# Fitting a minibinder to the helical face of GM661_14025

The surface covered by this binder was mostly helical, with exposed aromatic side chains, charged patches beside them and a loop near the C terminus. It belongs to the UPF0342 protein GM661_14025 from Halanaerobiaceae. None of these binders was made or assayed; all structures and binding effects are predictions.

Target sequence: MAVYDLSHRLAKMLKKSDEYKAYLEARKQVMTDEKTKEMLLDFKKEQYKLQAKQFSGQEIDEDDKKRLTNLQEIVNLNNVIKKYMEAEYRVTILLNDVQEILFGDLEIGLPQDEEKHPTD

Starting binder, 66 residues: MLERLLSILRQLRRRKGVSRRYWREYKRLQWEVEFWDADPDDEDERELVEARYEFAEKLMEAVERQ

Each variant was compared with the parent sequence, meaning the best design up to that point. Residues belong to the binder unless marked as the target's.

## The edges of the interface

The first variant was K16R+D44R. Loop residue K16 had rested against target Q112 and E115, while D44, on helix 3, sat near the like charge of target E38. Predicted affinity was higher, and both mutations were kept. R16 had no stable contact in this model, but R44 lay against target L41 and formed salt bridges with target E38 and D42. Turning repulsion into attraction was the likely benefit, although the mutations were not tried separately.

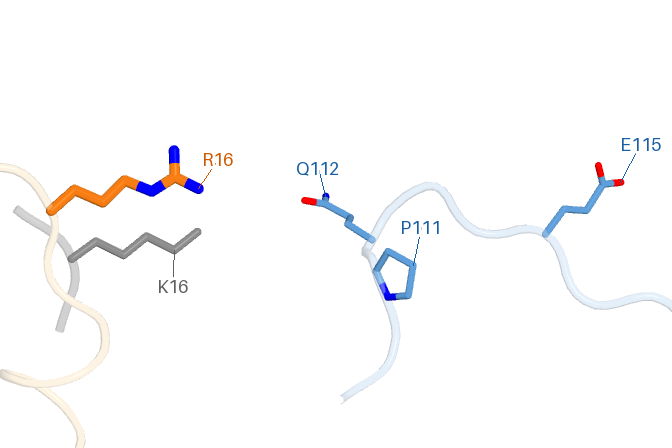
K16R near target P111, Q112 and E115, with the old side chain in gray, the new one in orange and target residues in blue. Throughout, dashed lines are the polar contacts of just the one model drawn; a bond that most other predictions lack is treated as absent in the text.

W36M changed a loop tryptophan that touched target L41, K44 and Y84 in the parent sequence. It was expected to help and was carried forward. The methionine settled against target Y23 and E88 instead, and R21 lost contact with target F55. A flexible side chain may have fitted this corner more easily than a broad, rigid ring.

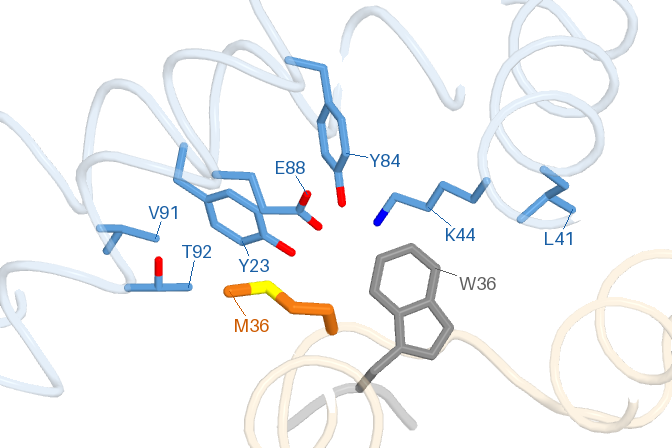
W36M with target Y23, L41, K44, Y84, E88, V91 and T92.

## Around target Y48 and its neighboring helices

F55L+L59F swapped two side chains on helix 3. Binder F55 had nestled among target Y48, Q51, A52 and F55, and L59 had touched target F55. Predicted affinity was much lower, so the swap was dropped. Both positions kept their partners, although R28 lost its hydrogen bond to target Y48 and W23 left target P118. Since the overall composition was unchanged, the placement of the ring probably mattered.

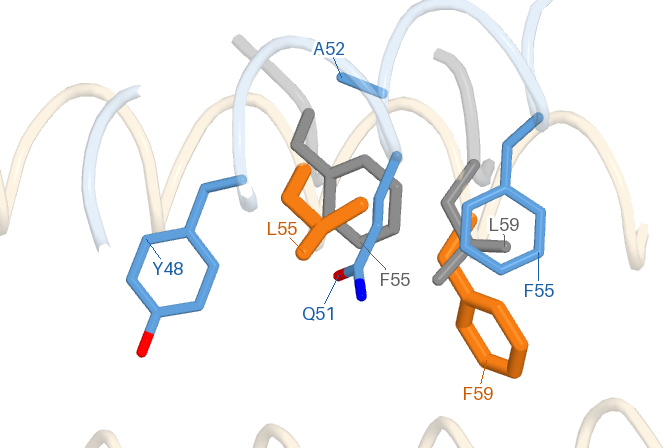
F55L+L59F beside target Y48, Q51, A52 and F55.

Next came E32D+F35L+D42T. On helix 2, E32 had a salt bridge with target K44 and a hydrogen bond to target Y48, but lay close to target E88. Nearby F35 had no persistent contact by this stage, and loop residue D42 sat near another acid, target E34. The combination was expected to help, and all three mutations joined the parent sequence.

D32 kept the same interactions, including the unfavorable neighbor. L35 touched target Y23, and its backbone hydrogen-bonded to target Y23 and R27. T42 made no lasting contact, and M36 picked up target K44. Better backbone seating or the removal of a repulsive charge could have explained the gain.

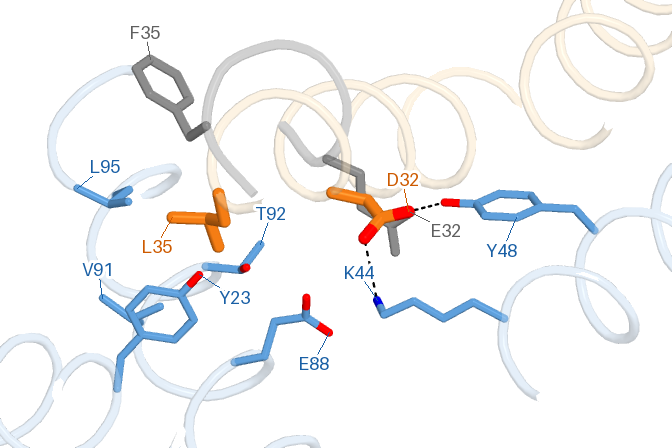
E32D+F35L with target Y23, K44, Y48, E88, V91, T92 and L95.

R15E+K27Q+R52M replaced three basic residues. Loop residue R15 had no regular partner, K27 on helix 2 hydrogen-bonded to target Q99, and R52 on helix 3 leaned on target Y48. Predicted affinity came out lower, and the parent sequence stayed. M52 still reached target Y48, but Q27 only grazed target L95. The binder shifted, separating W31 from target N96 and L35 from target Y23, losses that new contacts at W23 and R24 apparently did not offset.

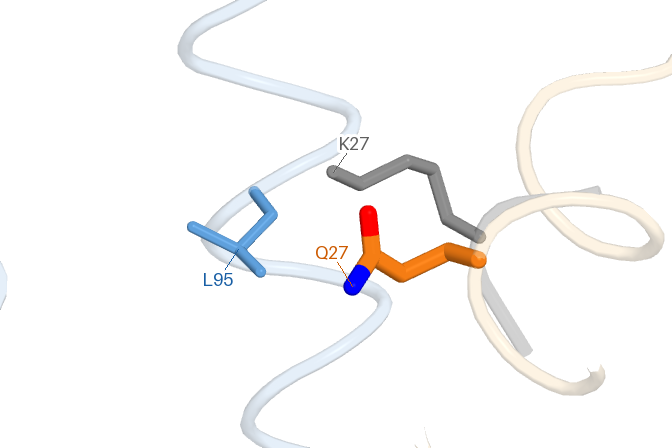
K27Q near target L95, with the old binder laid onto the new pose.

In R15Y+L48I+F55V, the same loop arginine changed along with two helix 3 residues. L48 had contacted target K44, K45 and Y48, and binder F55 had covered the adjoining patch from target Y48 to F55. This set was expected to hurt badly and was discarded. The binder could not be placed reliably, leaving no new contacts to interpret. Isoleucine and valine branch near the backbone and favor helices less than leucine, so both packing and helix stability may have suffered.

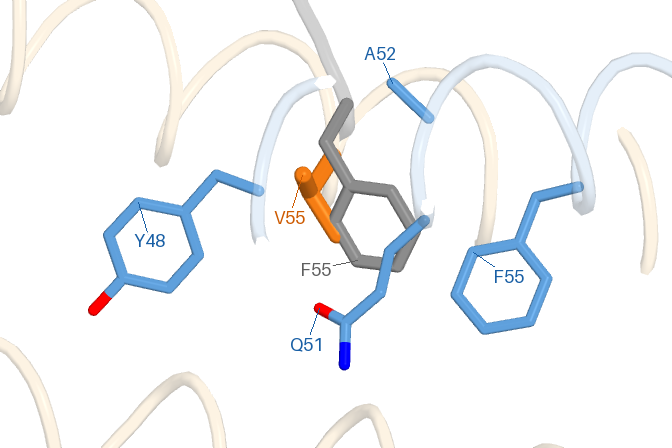
F55V with target Y48, Q51, A52 and F55.

R15E+E54N altered two residues with little direct involvement: R15 had no stable partner, and E54 on helix 3 only brushed target A52. The variant had lower predicted affinity and was not kept. The replacements were equally uninvolved, while E25 gained a hydrogen bond to target Q51 and K27 reached target N96. These contacts did not explain the decline.

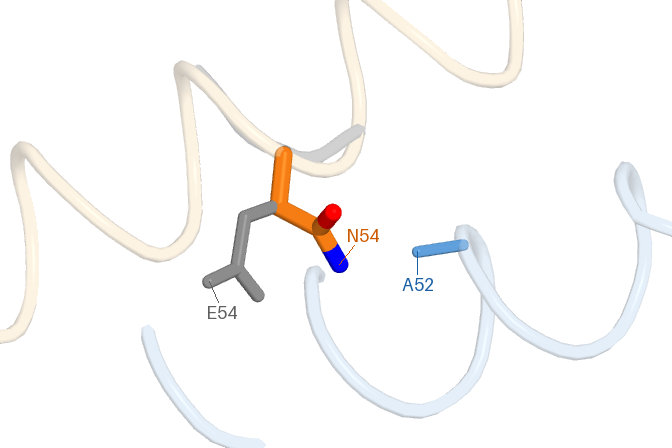
E54N beside target A52.

## Helices 2 and 3 along the target face

R20Q+R21H changed neighbors on helix 2, where R20 had formed a salt bridge with target D120 and R21 had skimmed target F55. Predicted affinity was essentially unchanged, and the parent sequence was retained. Q20 lay against target T119 and D120 without the charge pair, and H21 remained marginal. The salt bridge, at the very end of the target chain, was probably worth little.

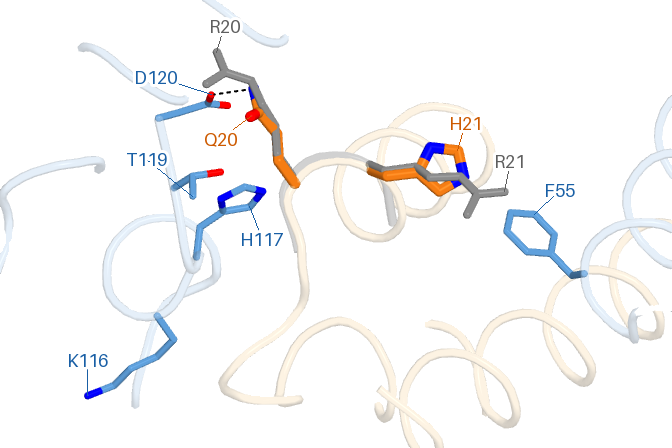
R20Q+R21H with target F55, K116, H117, T119 and D120.

On its own, R52M replaced the arginine lying against target Y48. It was expected to hurt and was set aside. Methionine preserved that contact, but the binder moved: K27 lost target Q99, and W31 lost target T92 and N96. Arginine's length or charged tip may have helped set the binder's orientation. This mutation could also have contributed to the earlier decline with R15E+K27Q+R52M.

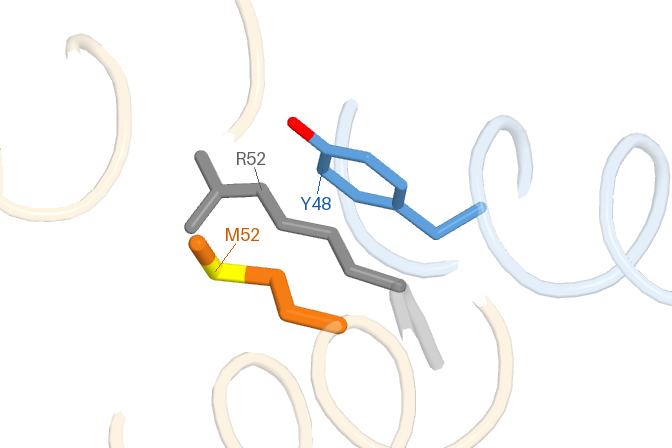
R52M against target Y48.

R15E+K27Q made up the remainder of that triple, changing the unpartnered loop arginine and the lysine bonded to target Q99. Predicted affinity was far lower, and neither mutation was adopted. No dependable binding pose emerged. Losing the hydrogen bond or reducing the positive charge might have been responsible. The pair fared worse than the triple, so the effects did not simply add up.

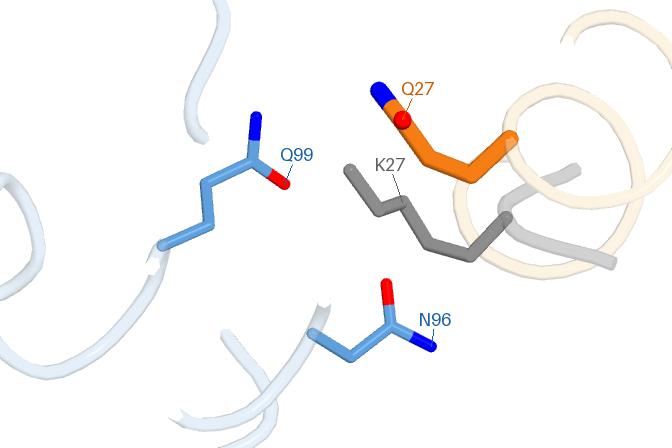
K27Q near target N96 and Q99, with the variant laid onto the earlier design's pose.

L35Q put a polar side chain where leucine had touched target Y23 and made backbone hydrogen bonds to target Y23 and R27. With predicted affinity lower, leucine stayed. Q35 made only glancing contact with target Y23, and the binder shifted, bringing W31 to target Y23 and E88. Although glutamine offers the same backbone groups, leucine's nonpolar packing may have been what held them in position.

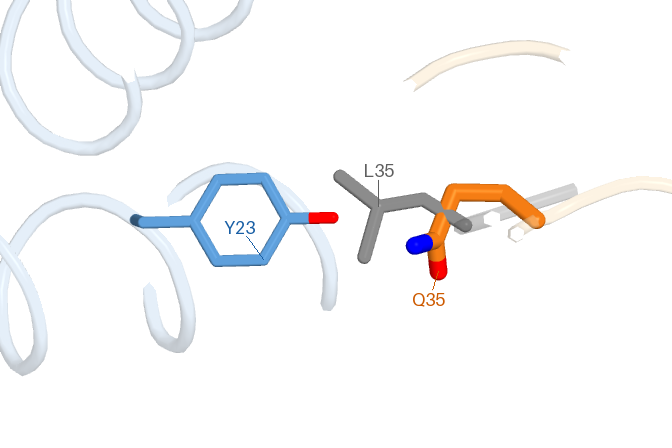
L35Q near target Y23, with the old binder laid onto the new pose.

G17H+F55E combined a change at a loop glycine, which lightly touched target E115, with one at the phenylalanine among target Y48, Q51, A52 and F55. The pair was expected to hurt severely and was rejected. H17 found no consistent partner. E55 kept the ring's neighbors, but the bonds from K27 to target Q99 and from D32 to target K44 disappeared. Placing a carboxylate against this largely nonpolar patch was probably costly, though G17H may have shared the blame.

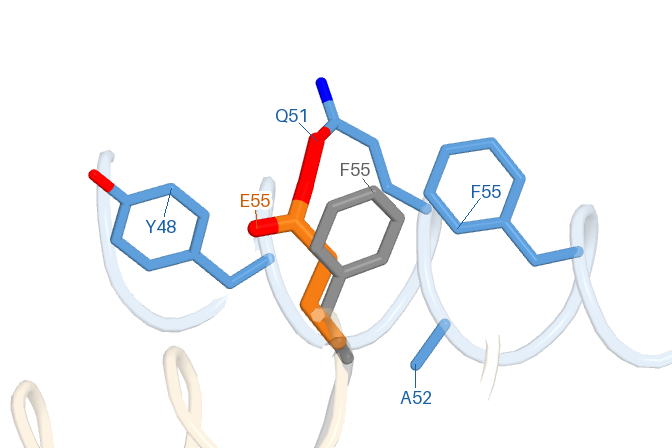
F55E among target Y48, Q51, A52 and F55.

## The binder's flanks and the target's aromatic patch

Neither residue changed in R15E+V63I, one in the loop and one near the end of helix 3, had a steady hold on the target. Predicted affinity was much lower, leaving the parent sequence in place. The new side chains also lacked stable contacts, yet the pose moved and L9 met target F103. Direct contacts gave no explanation. Every variant containing R15E did worse, but that mutation was never tried alone.

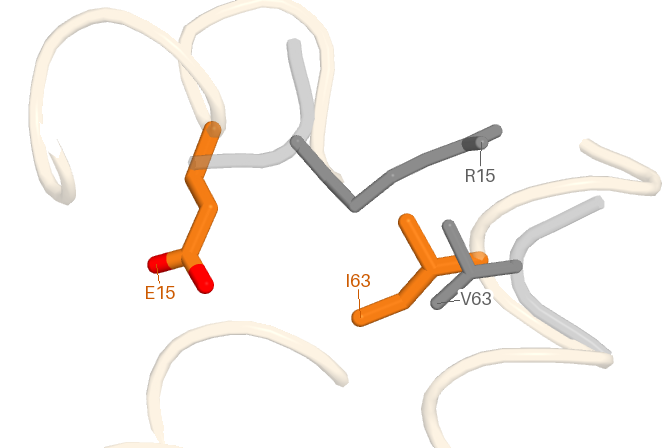
R15E+V63I, with no target residue close enough to be drawn.

L29Q+E54D changed a helix 2 leucine resting on target Y48 and the glutamate at the fringe of target A52. It was expected to hurt greatly and was not carried forward. The model gave no trustworthy placement for the binder. Glutamine may have spoiled nonpolar packing around the tyrosine, and aspartate, a poor helix former, may have weakened helix 3.

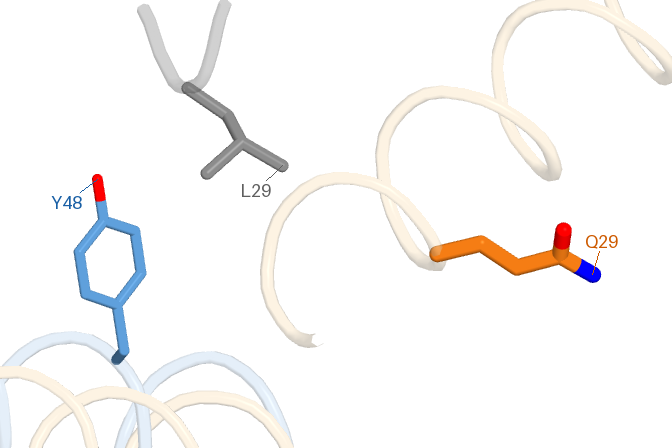
L29Q near target Y48, with the variant laid onto the earlier design's pose.

R21F+R52A replaced one arginine that grazed target F55 and another that lay against target Y48. Predicted affinity was lower, so both arginines remained. F21 made fuller contact with target F55, and A52 still touched target Y48. However, the binder shifted and lost the hydrogen bonds from K27 to target Q99 and from L35 to target Y23. The resemblance to R52M suggested that losing R52 was the problem.

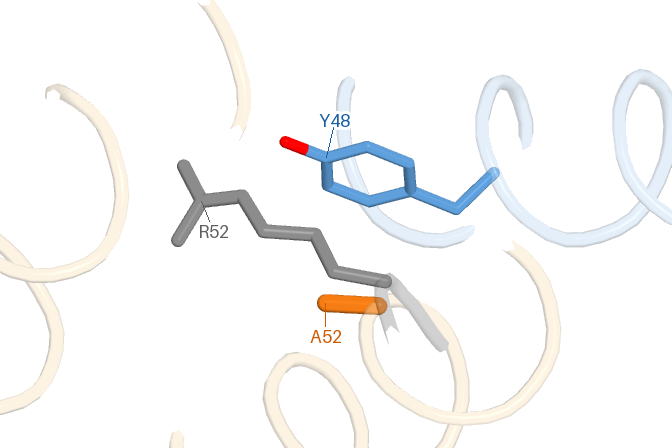
R52A beside target Y48.

R13M changed a helix 1 arginine that rested on target P111. The mutation was expected to hurt and was left out. Methionine made no lasting target contact, and E47 came near the like charge of target D42. Arginine's longer reach may have helped hold the target's C-terminal loop.

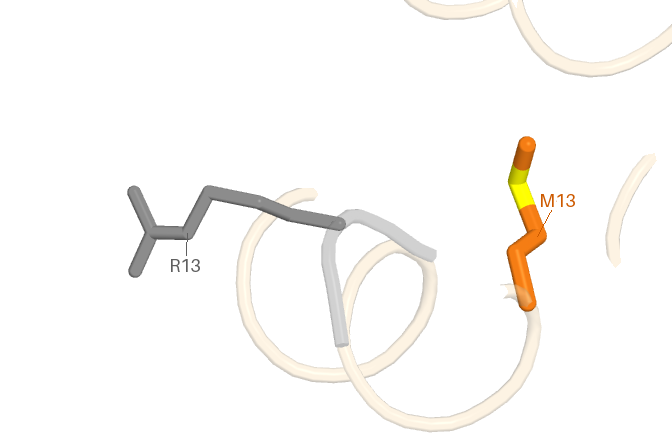
R13M, with the old binder laid onto the new pose and no target residue close enough to be drawn.

## The whole interface

The best design carried K16R+E32D+F35L+W36M+D42T+D44R, and its predicted affinity was far higher than that of the starting binder. Its interface was modelled with confidence and included a salt bridge from R16 to target E114.

Final sequence: MLERLLSILRQLRRRRGVSRRYWREYKRLQWDVELMDADPDTERERELVEARYEFAEKLMEAVERQ

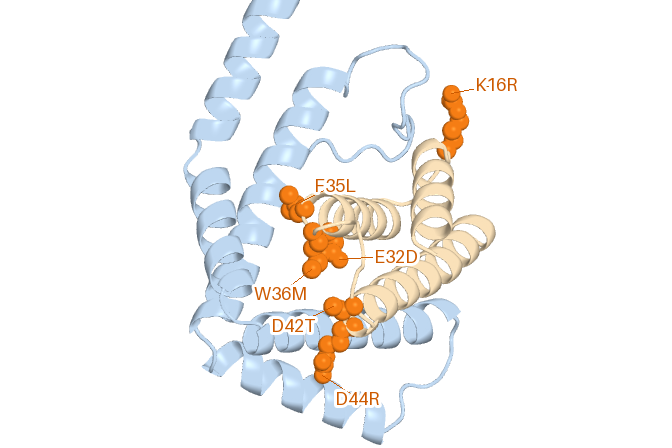
The whole final complex, with the target in pale blue, the binder in pale orange and side chains that differ from the start as orange spheres.

The predictions favored nonpolar cover for the target helix bearing Y48, A52 and F55, supplied by binder L29, L48, F55 and L59, with arginine at 52. Every variant that replaced binder F55 had much lower predicted affinity, although each carried other mutations too. On helix 2, the favored arrangement had K27 bonded to target Q99, W31 across target T92, L95 and N96, and an acid at 32 facing target K44. Leucine at 35, methionine at 36 and arginine at 13 suited the edges, as did arginine at 44 opposite target E38 and D42.

The predictions argued against acids facing that acidic patch, polar side chains at 29, 35 or 55, and shorter, uncharged residues at 52. Much of that evidence came from combined mutations; the clearest single-position preferences were for arginine over methionine at 13 and 52, leucine over glutamine at 35, and methionine over tryptophan at 36.